User: The target is the auto-transporter adhesin head GIN domain-containing protein from Flavobacteriaceae.

Target sequence: MVCALTVFFSVNGFAQENIYQIFDENSGNSNLRSSVSIPNQLLHGKNPTIYIENSTIINVTGETSPKVLKLLDATSINMLQNNNNLYNGVEVITITLNRASDLINRLDVSRINGFSSLKYIYVKCLFDCSDQQINNFLLNADSVTTVFYKVVNQS

Starting binder: MEIILDDLSELDNFLYMNGVELSAEEFRELIEKFKEGEIGNYYSVIITIKGKKYLIYLPKESIDQ

In silico complex, binder last:
């Protein structure tokens, strides 16, 4: 009865990845998924930030250790696999996907290195991306790191 | 309107608060426009958001790293 065990594994292995979509901000209704608190200050506030583009740190802001890391392109994801002392205080990694083909540059959550304070990953899609595309984009997502994504209205 | 910002993270926040989301290319282009508007120890740019003009200053040191 190998088929019965396979089905059972599929059901038990479907742990939700803590992946939540953020919609447009309206009137103080912040309940996008009623059980999840959105860390708006980290996602959008004035924080010490590492900016990465073309596999290069192009700017570091603020007077204290960075709390935010922003990947401006998906090809820079490999930068996260090489430990860097600037990563220790980072609480959120923000990734901008400029086009659907960027989804091929998957983020393997098990391979990010040196992010001992990480709590969140925030994916900004500048195209109409779906839950399934974000689920496939993230490899080895765990239950400890909460993932938010937003489809950014460009028009 | 004239606005002085301390660094790129403050520029990001300002753009967000005004409903502006930039692609990576647009962000890079904006930085280059700042450098075209050098005034003393600042770079500057004029941008228009929803019909309103903003003259924005950033310290050169905040960009030239």
């Amino acid at each position: 009865m190998v088929c019965a065990l396979t089905v059972f594994f599929s059901v038990n292995g479907f742990a939700q990845e803590n992946i939540y979509q953020i919609f447009d901000e309206n009137s103080g209704n912040s309940n996008l998924r009623s059980s999840v608190s959105i860390p708006n200050q980290l996602l959008h506030g004035k924080n010490p930030t590492i900016y990465i583009e073309n596999s290069t740190i192009i700017n570091v802001t603020g007077e204290t250790s960075p709390k935010v890391l922003k990947l401006l392109d998906a090809t820079s994801i490999n930068m996260l696999q090489n430990n860097n002392n600037l990563y220790n205080g980072v609480e959120v990694i923000t990734i901008t996907l400029n086009r659907a083909s960027d989804l091929i540059n998957r983020l393997d959550v098990s391979r990010i290195n040196g992010f001992s304070s990480l709590k969140y990953i925030y994916v900004k899609c500048l195209f109409d991306c779906s839950d399934q595309q974000i689920n496939n984009f993230l490899l080895n997502a765990d239950s400890v790191t909460t993932v938010f994504y937003k489809v950014v209205n460009q028009s | 309107m004239e606005i002085i910002l301390d660094d790129l993270s403050e520029l990001d926040n300002f753009l967000y608060m005004n409903g502006v989301e930039l692609s990576a290319e647009e962000f890079r282009e904006l930085i280059e426009k700042f450098k075209e508007g050098e005034i003393g120890n600042y770079y500057s740019v004029i941008i228009t958001i929803k019909g309103k003009k903003y003259l924005i200053y950033l310290p050169k040191e905040s960009i030239d790293q």

Expert: All structures and binding effects here are predicted, not measured, and may be mistaken.

User: Binder A24, in helix 2, touches target L72, and its backbone hydrogen-bonds to N98. What does A24S do?

Expert: It is predicted to strengthen binding greatly and becomes the running best. Serine keeps those contacts and adds hydrogen bonds to target N98 and the L72 backbone, so its hydroxyl probably satisfies nearby polar groups.

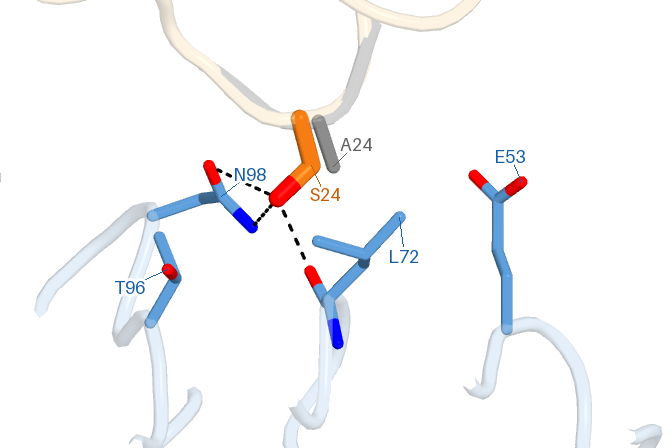
A24S near target L72 and N98, with the old side chain gray, the new orange and target residues blue. Throughout, dashed lines are the polar contacts of just the one model drawn; the discussion ignores those that don't recur across predictions.

User: Binder S9, in helix 1, hydrogen-bonds with target N47, Y51 and T61. What about S9D?

Expert: Binding is predicted to weaken sharply. No reliable pose emerges, but aspartate probably cannot replace the hydroxyl as a hydrogen-bond donor.

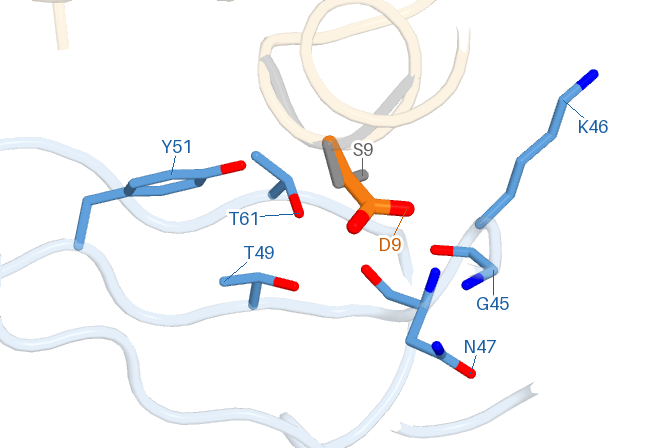
S9D laid onto the earlier pose, near target N47, Y51 and T61.

User: In the binder's loops, D7 contacts target T61 and G62, and Q65 contacts N59 and V60. And D7Y/Q65S?

Expert: This mutant is predicted to weaken binding greatly. Y7 reaches target G62 and E63, but S65 disengages and binder L8 loses its backbone hydrogen bond to target Y51. Either substitution could be responsible.

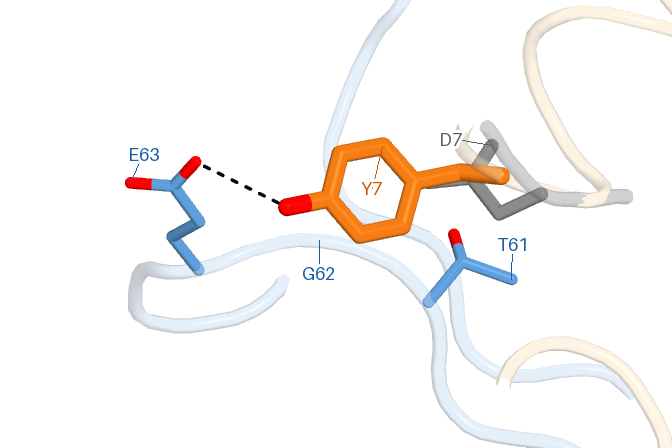
D7Y with target T61, G62 and E63.

User: Binder N13, in helix 1, touches target G45 and K46 and hydrogen-bonds to the H44 backbone. How does N13E fare?

Expert: It is predicted to weaken binding considerably. The binder docks differently, with E13 against target Y51 and salt-bridged to K70. In this background, the new charge may favor another pose.

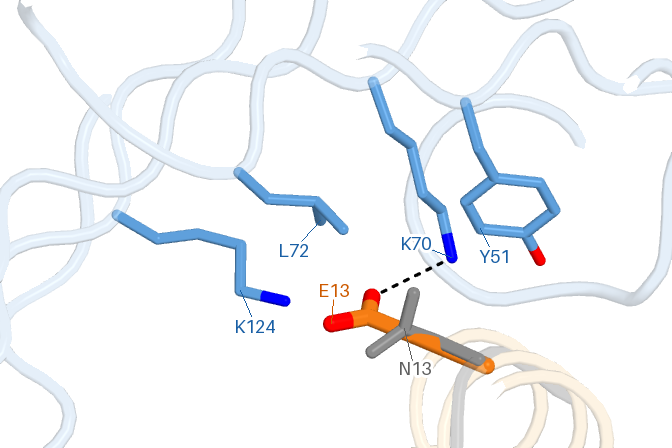
N13E near target Y51 and K70, with the old binder laid onto the new pose.

User: Binder E26, in helix 2, has no lasting target contact. What happens with E26Q?

Expert: The substitution is predicted to strengthen binding and is carried forward. Q26 has no steady partner here either, though binder E21 regains a salt bridge to target K150. Removing a nearby negative charge may help indirectly.

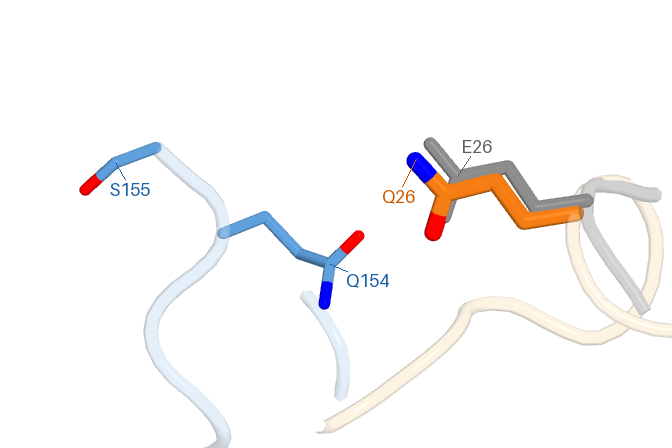
E26Q with target Q154 and S155.

User: Binder E21, in a loop, pairs with target K124 and K150 and touches V152. What about E21H?

Expert: Predicted binding weakens drastically, and the binder cannot be placed reliably. A mostly neutral histidine likely cannot hold the lysines as a carboxylate does.

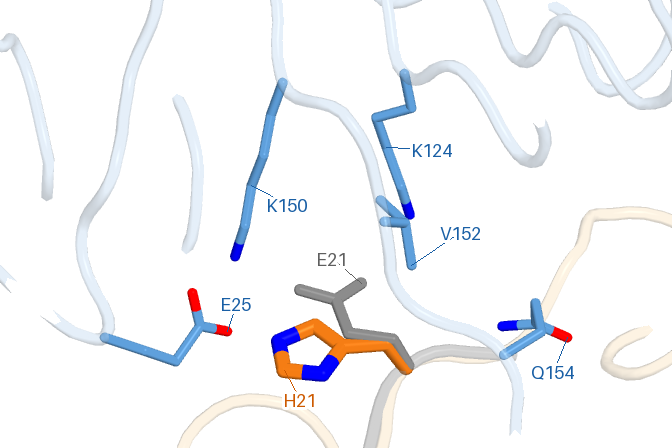
E21H laid onto the earlier pose, near target K124, K150 and V152.

User: Binder E10 rests against target K46, while loop residue S23 grazes target N98 and L126. And E10W/S23H?

Expert: Together they are predicted to weaken binding greatly. The pose shifts, W10 meets target Y51, K70 and L72, and H23 finds no stable contact. The bulky indole may pull helix 1 out of place, though neither substitution is tested alone.

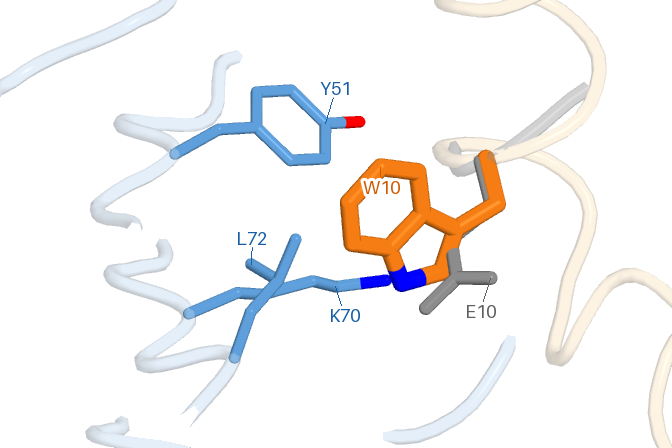
E10W near target Y51, K70 and L72, with the old binder laid onto the new pose.

User: What does S9N/Q65T do, given that S9 contacts target N47, Y51 and T61, and Q65 contacts N59 and V60?

Expert: It is predicted to weaken binding severely. N9 adds a hydrogen bond to target T49, but T65 only brushes I58, and binder E21 loses target K150. Crowding at position 9 or shorter reach at 65 could explain it.

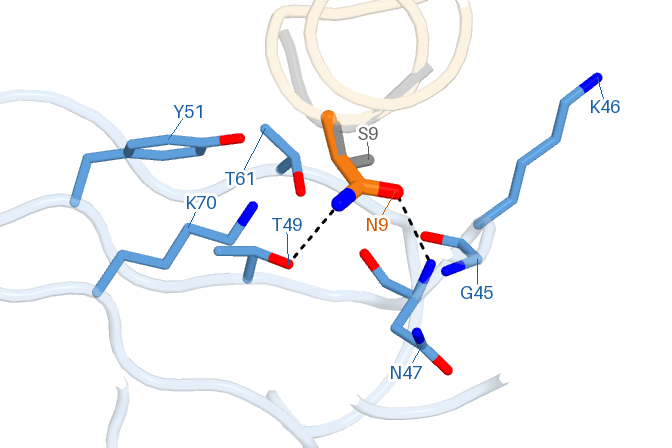
S9N with target N47, T49, Y51 and T61.

User: Binder F27, in helix 2, lies against target Y51 and L72. How about F27W?

Expert: Predicted binding is essentially unchanged, so F27 stays. Tryptophan touches target Y51 but loses L72, and its larger ring apparently adds nothing.

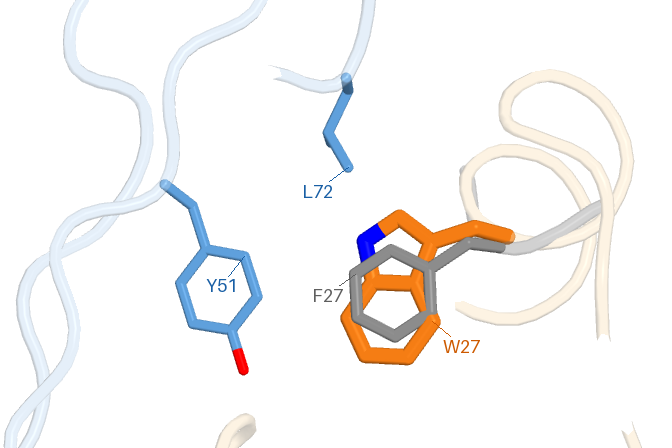
F27W with target Y51 and L72.

User: And F27I, at that same contact with target Y51 and L72?

Expert: This one is predicted to weaken binding. Isoleucine retains only L72, suggesting that an aromatic ring against target Y51 matters more.

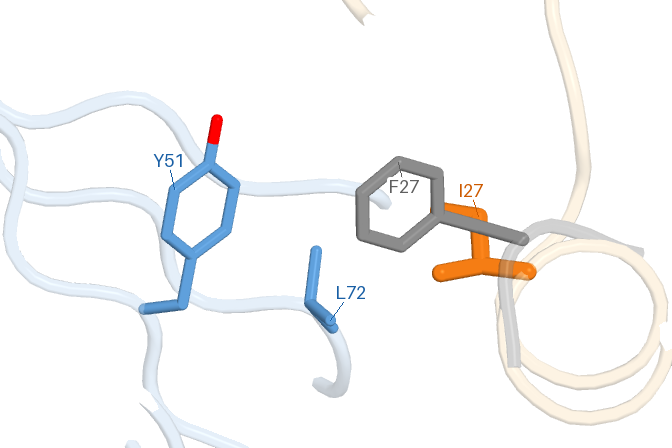
F27I with target Y51 and L72.

User: Binder N13 contacts target H44, G45 and K46, and binder Y16 touches H44. What does N13E/Y16F do?

Expert: The pair is predicted to strengthen binding and joins the running best. E13 touches target G45 and hydrogen-bonds to the K46 backbone, F16 keeps H44, and binder D6 and E10 gain salt bridges to K46. That acidic cluster may explain the gain. N13E fares poorly without Y16F and E26Q, so context seems to matter, and Y16F is never tested alone.

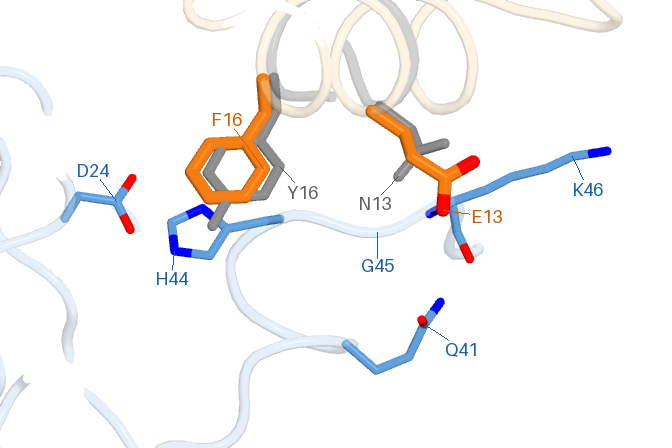
N13E/Y16F with target H44, G45 and K46.

User: Binder L8, in helix 1, sits against target Y51 and N59, with its backbone hydrogen-bonded to Y51. What about L8G?

Expert: Binding is predicted to weaken greatly, with no dependable pose. Glycine removes the hydrophobic side chain and may also loosen the helix.

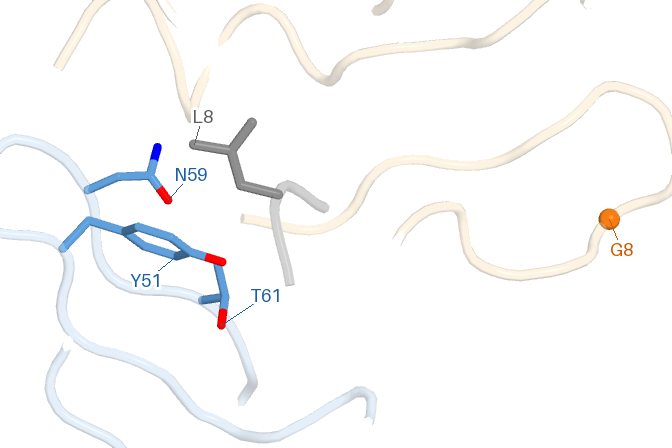
L8G laid onto the earlier pose, near target Y51 and N59.

User: L8R/S24A replaces that leucine and the serine bonded to target L72 and N98. What follows?

Expert: The mutant is predicted to weaken binding. R8 keeps only packing against target Y51, A24 keeps only its backbone bond to N98, and binder F27 loses its contacts. Losing the hydroxyl probably contributes, given the earlier A24S result, but arginine's share is unclear.

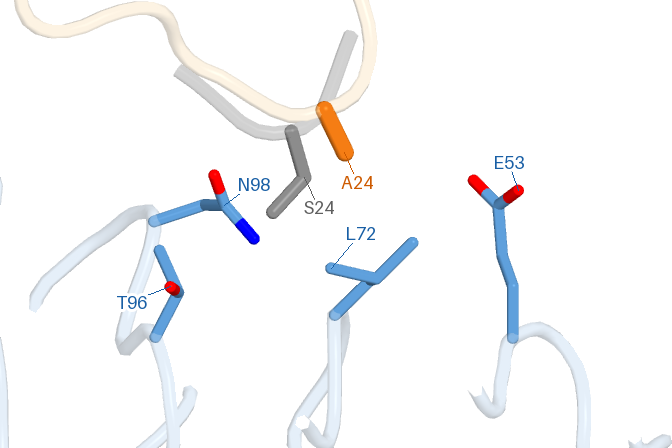
S24A with target L72 and N98.

User: Binder D7 touches target T61. How does D7E fare?

Expert: It is predicted to weaken binding sharply. E7 adds contacts with target K46 and G62, but binder L8 loses its hydrogen bond to Y51, and binder S9 its packing against T61. The extra length may displace the start of helix 1.

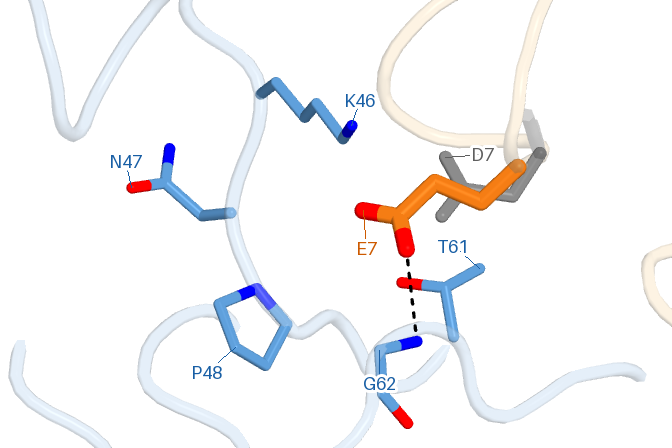
D7E with target K46, T61 and G62.

User: Binder E10 now forms a salt bridge with target K46. What about E10D?

Expert: Binding is predicted to stay about the same, and E10 remains. The shorter acid still pairs with that lysine.

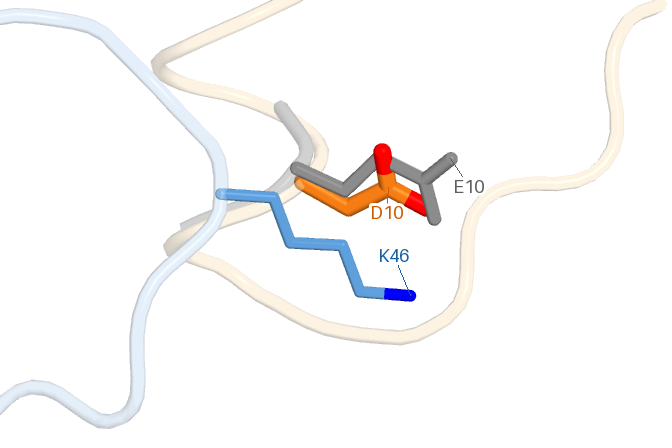
E10D with target K46.

User: And E10A, which removes that charge beside target K46?

Expert: Little change in binding is predicted, so the running best stands. Alanine touches the lysine without a salt bridge, perhaps tolerated because binder D6 also pairs with it.

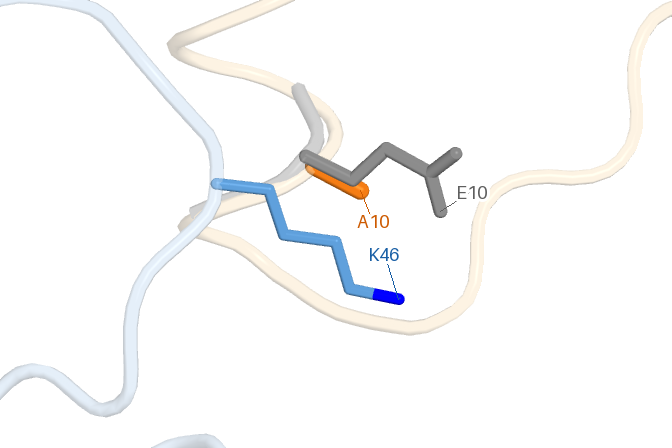
E10A with target K46.

User: Binder S9 still hydrogen-bonds with target N47 and Y51 and touches T61. What does S9E do?

Expert: It is predicted to weaken binding greatly, leaving the pose uncertain. As with aspartate, a larger, charged group probably fits poorly beside the target's N47 backbone.

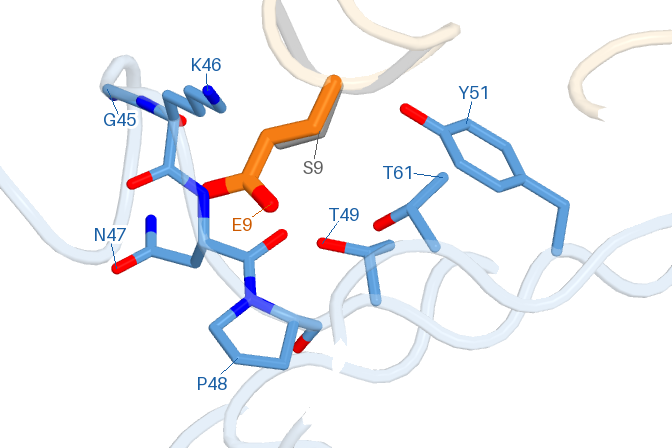
S9E laid onto the earlier pose, near target N47, Y51 and T61.

User: Which design is best overall?

Expert: The one carrying N13E/Y16F/A24S/E26Q, a combination predicted to strengthen binding greatly over the start.

Final binder: MEIILDDLSELDEFLFMNGVELSSEQFRELIEKFKEGEIGNYYSVIITIKGKKYLIYLPKESIDQ

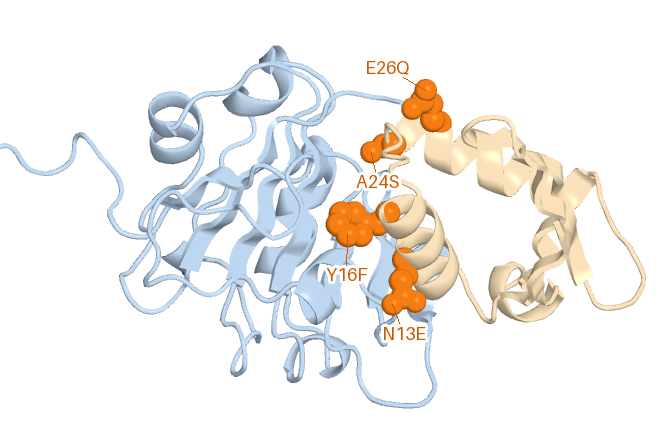
The final complex, with the target pale blue, the binder pale orange and the substituted side chains as orange spheres.

User: What does this target want from a binder?

Expert: The predictions favor hydrophobic packing around target Y51, supplied by binder L8 and an aromatic residue at 27. They favor small hydroxyl side chains at 9 and 24, which bond to the target backbone at N47 and L72, and an acid at 21 for target K124 and K150. Near target H44 to K46, binder E13 and F16 are favored together, alongside a neutral Q26, which hydrogen-bonds to target Q154 in the final model. Binder D12 and R28 pair with target K70 and E53, though neither is varied.

Binder position 10 accepts either acid or alanine. The predictions argue against acids at 9, glycine at 8, histidine at 21, isoleucine at 27 and lengthening D7.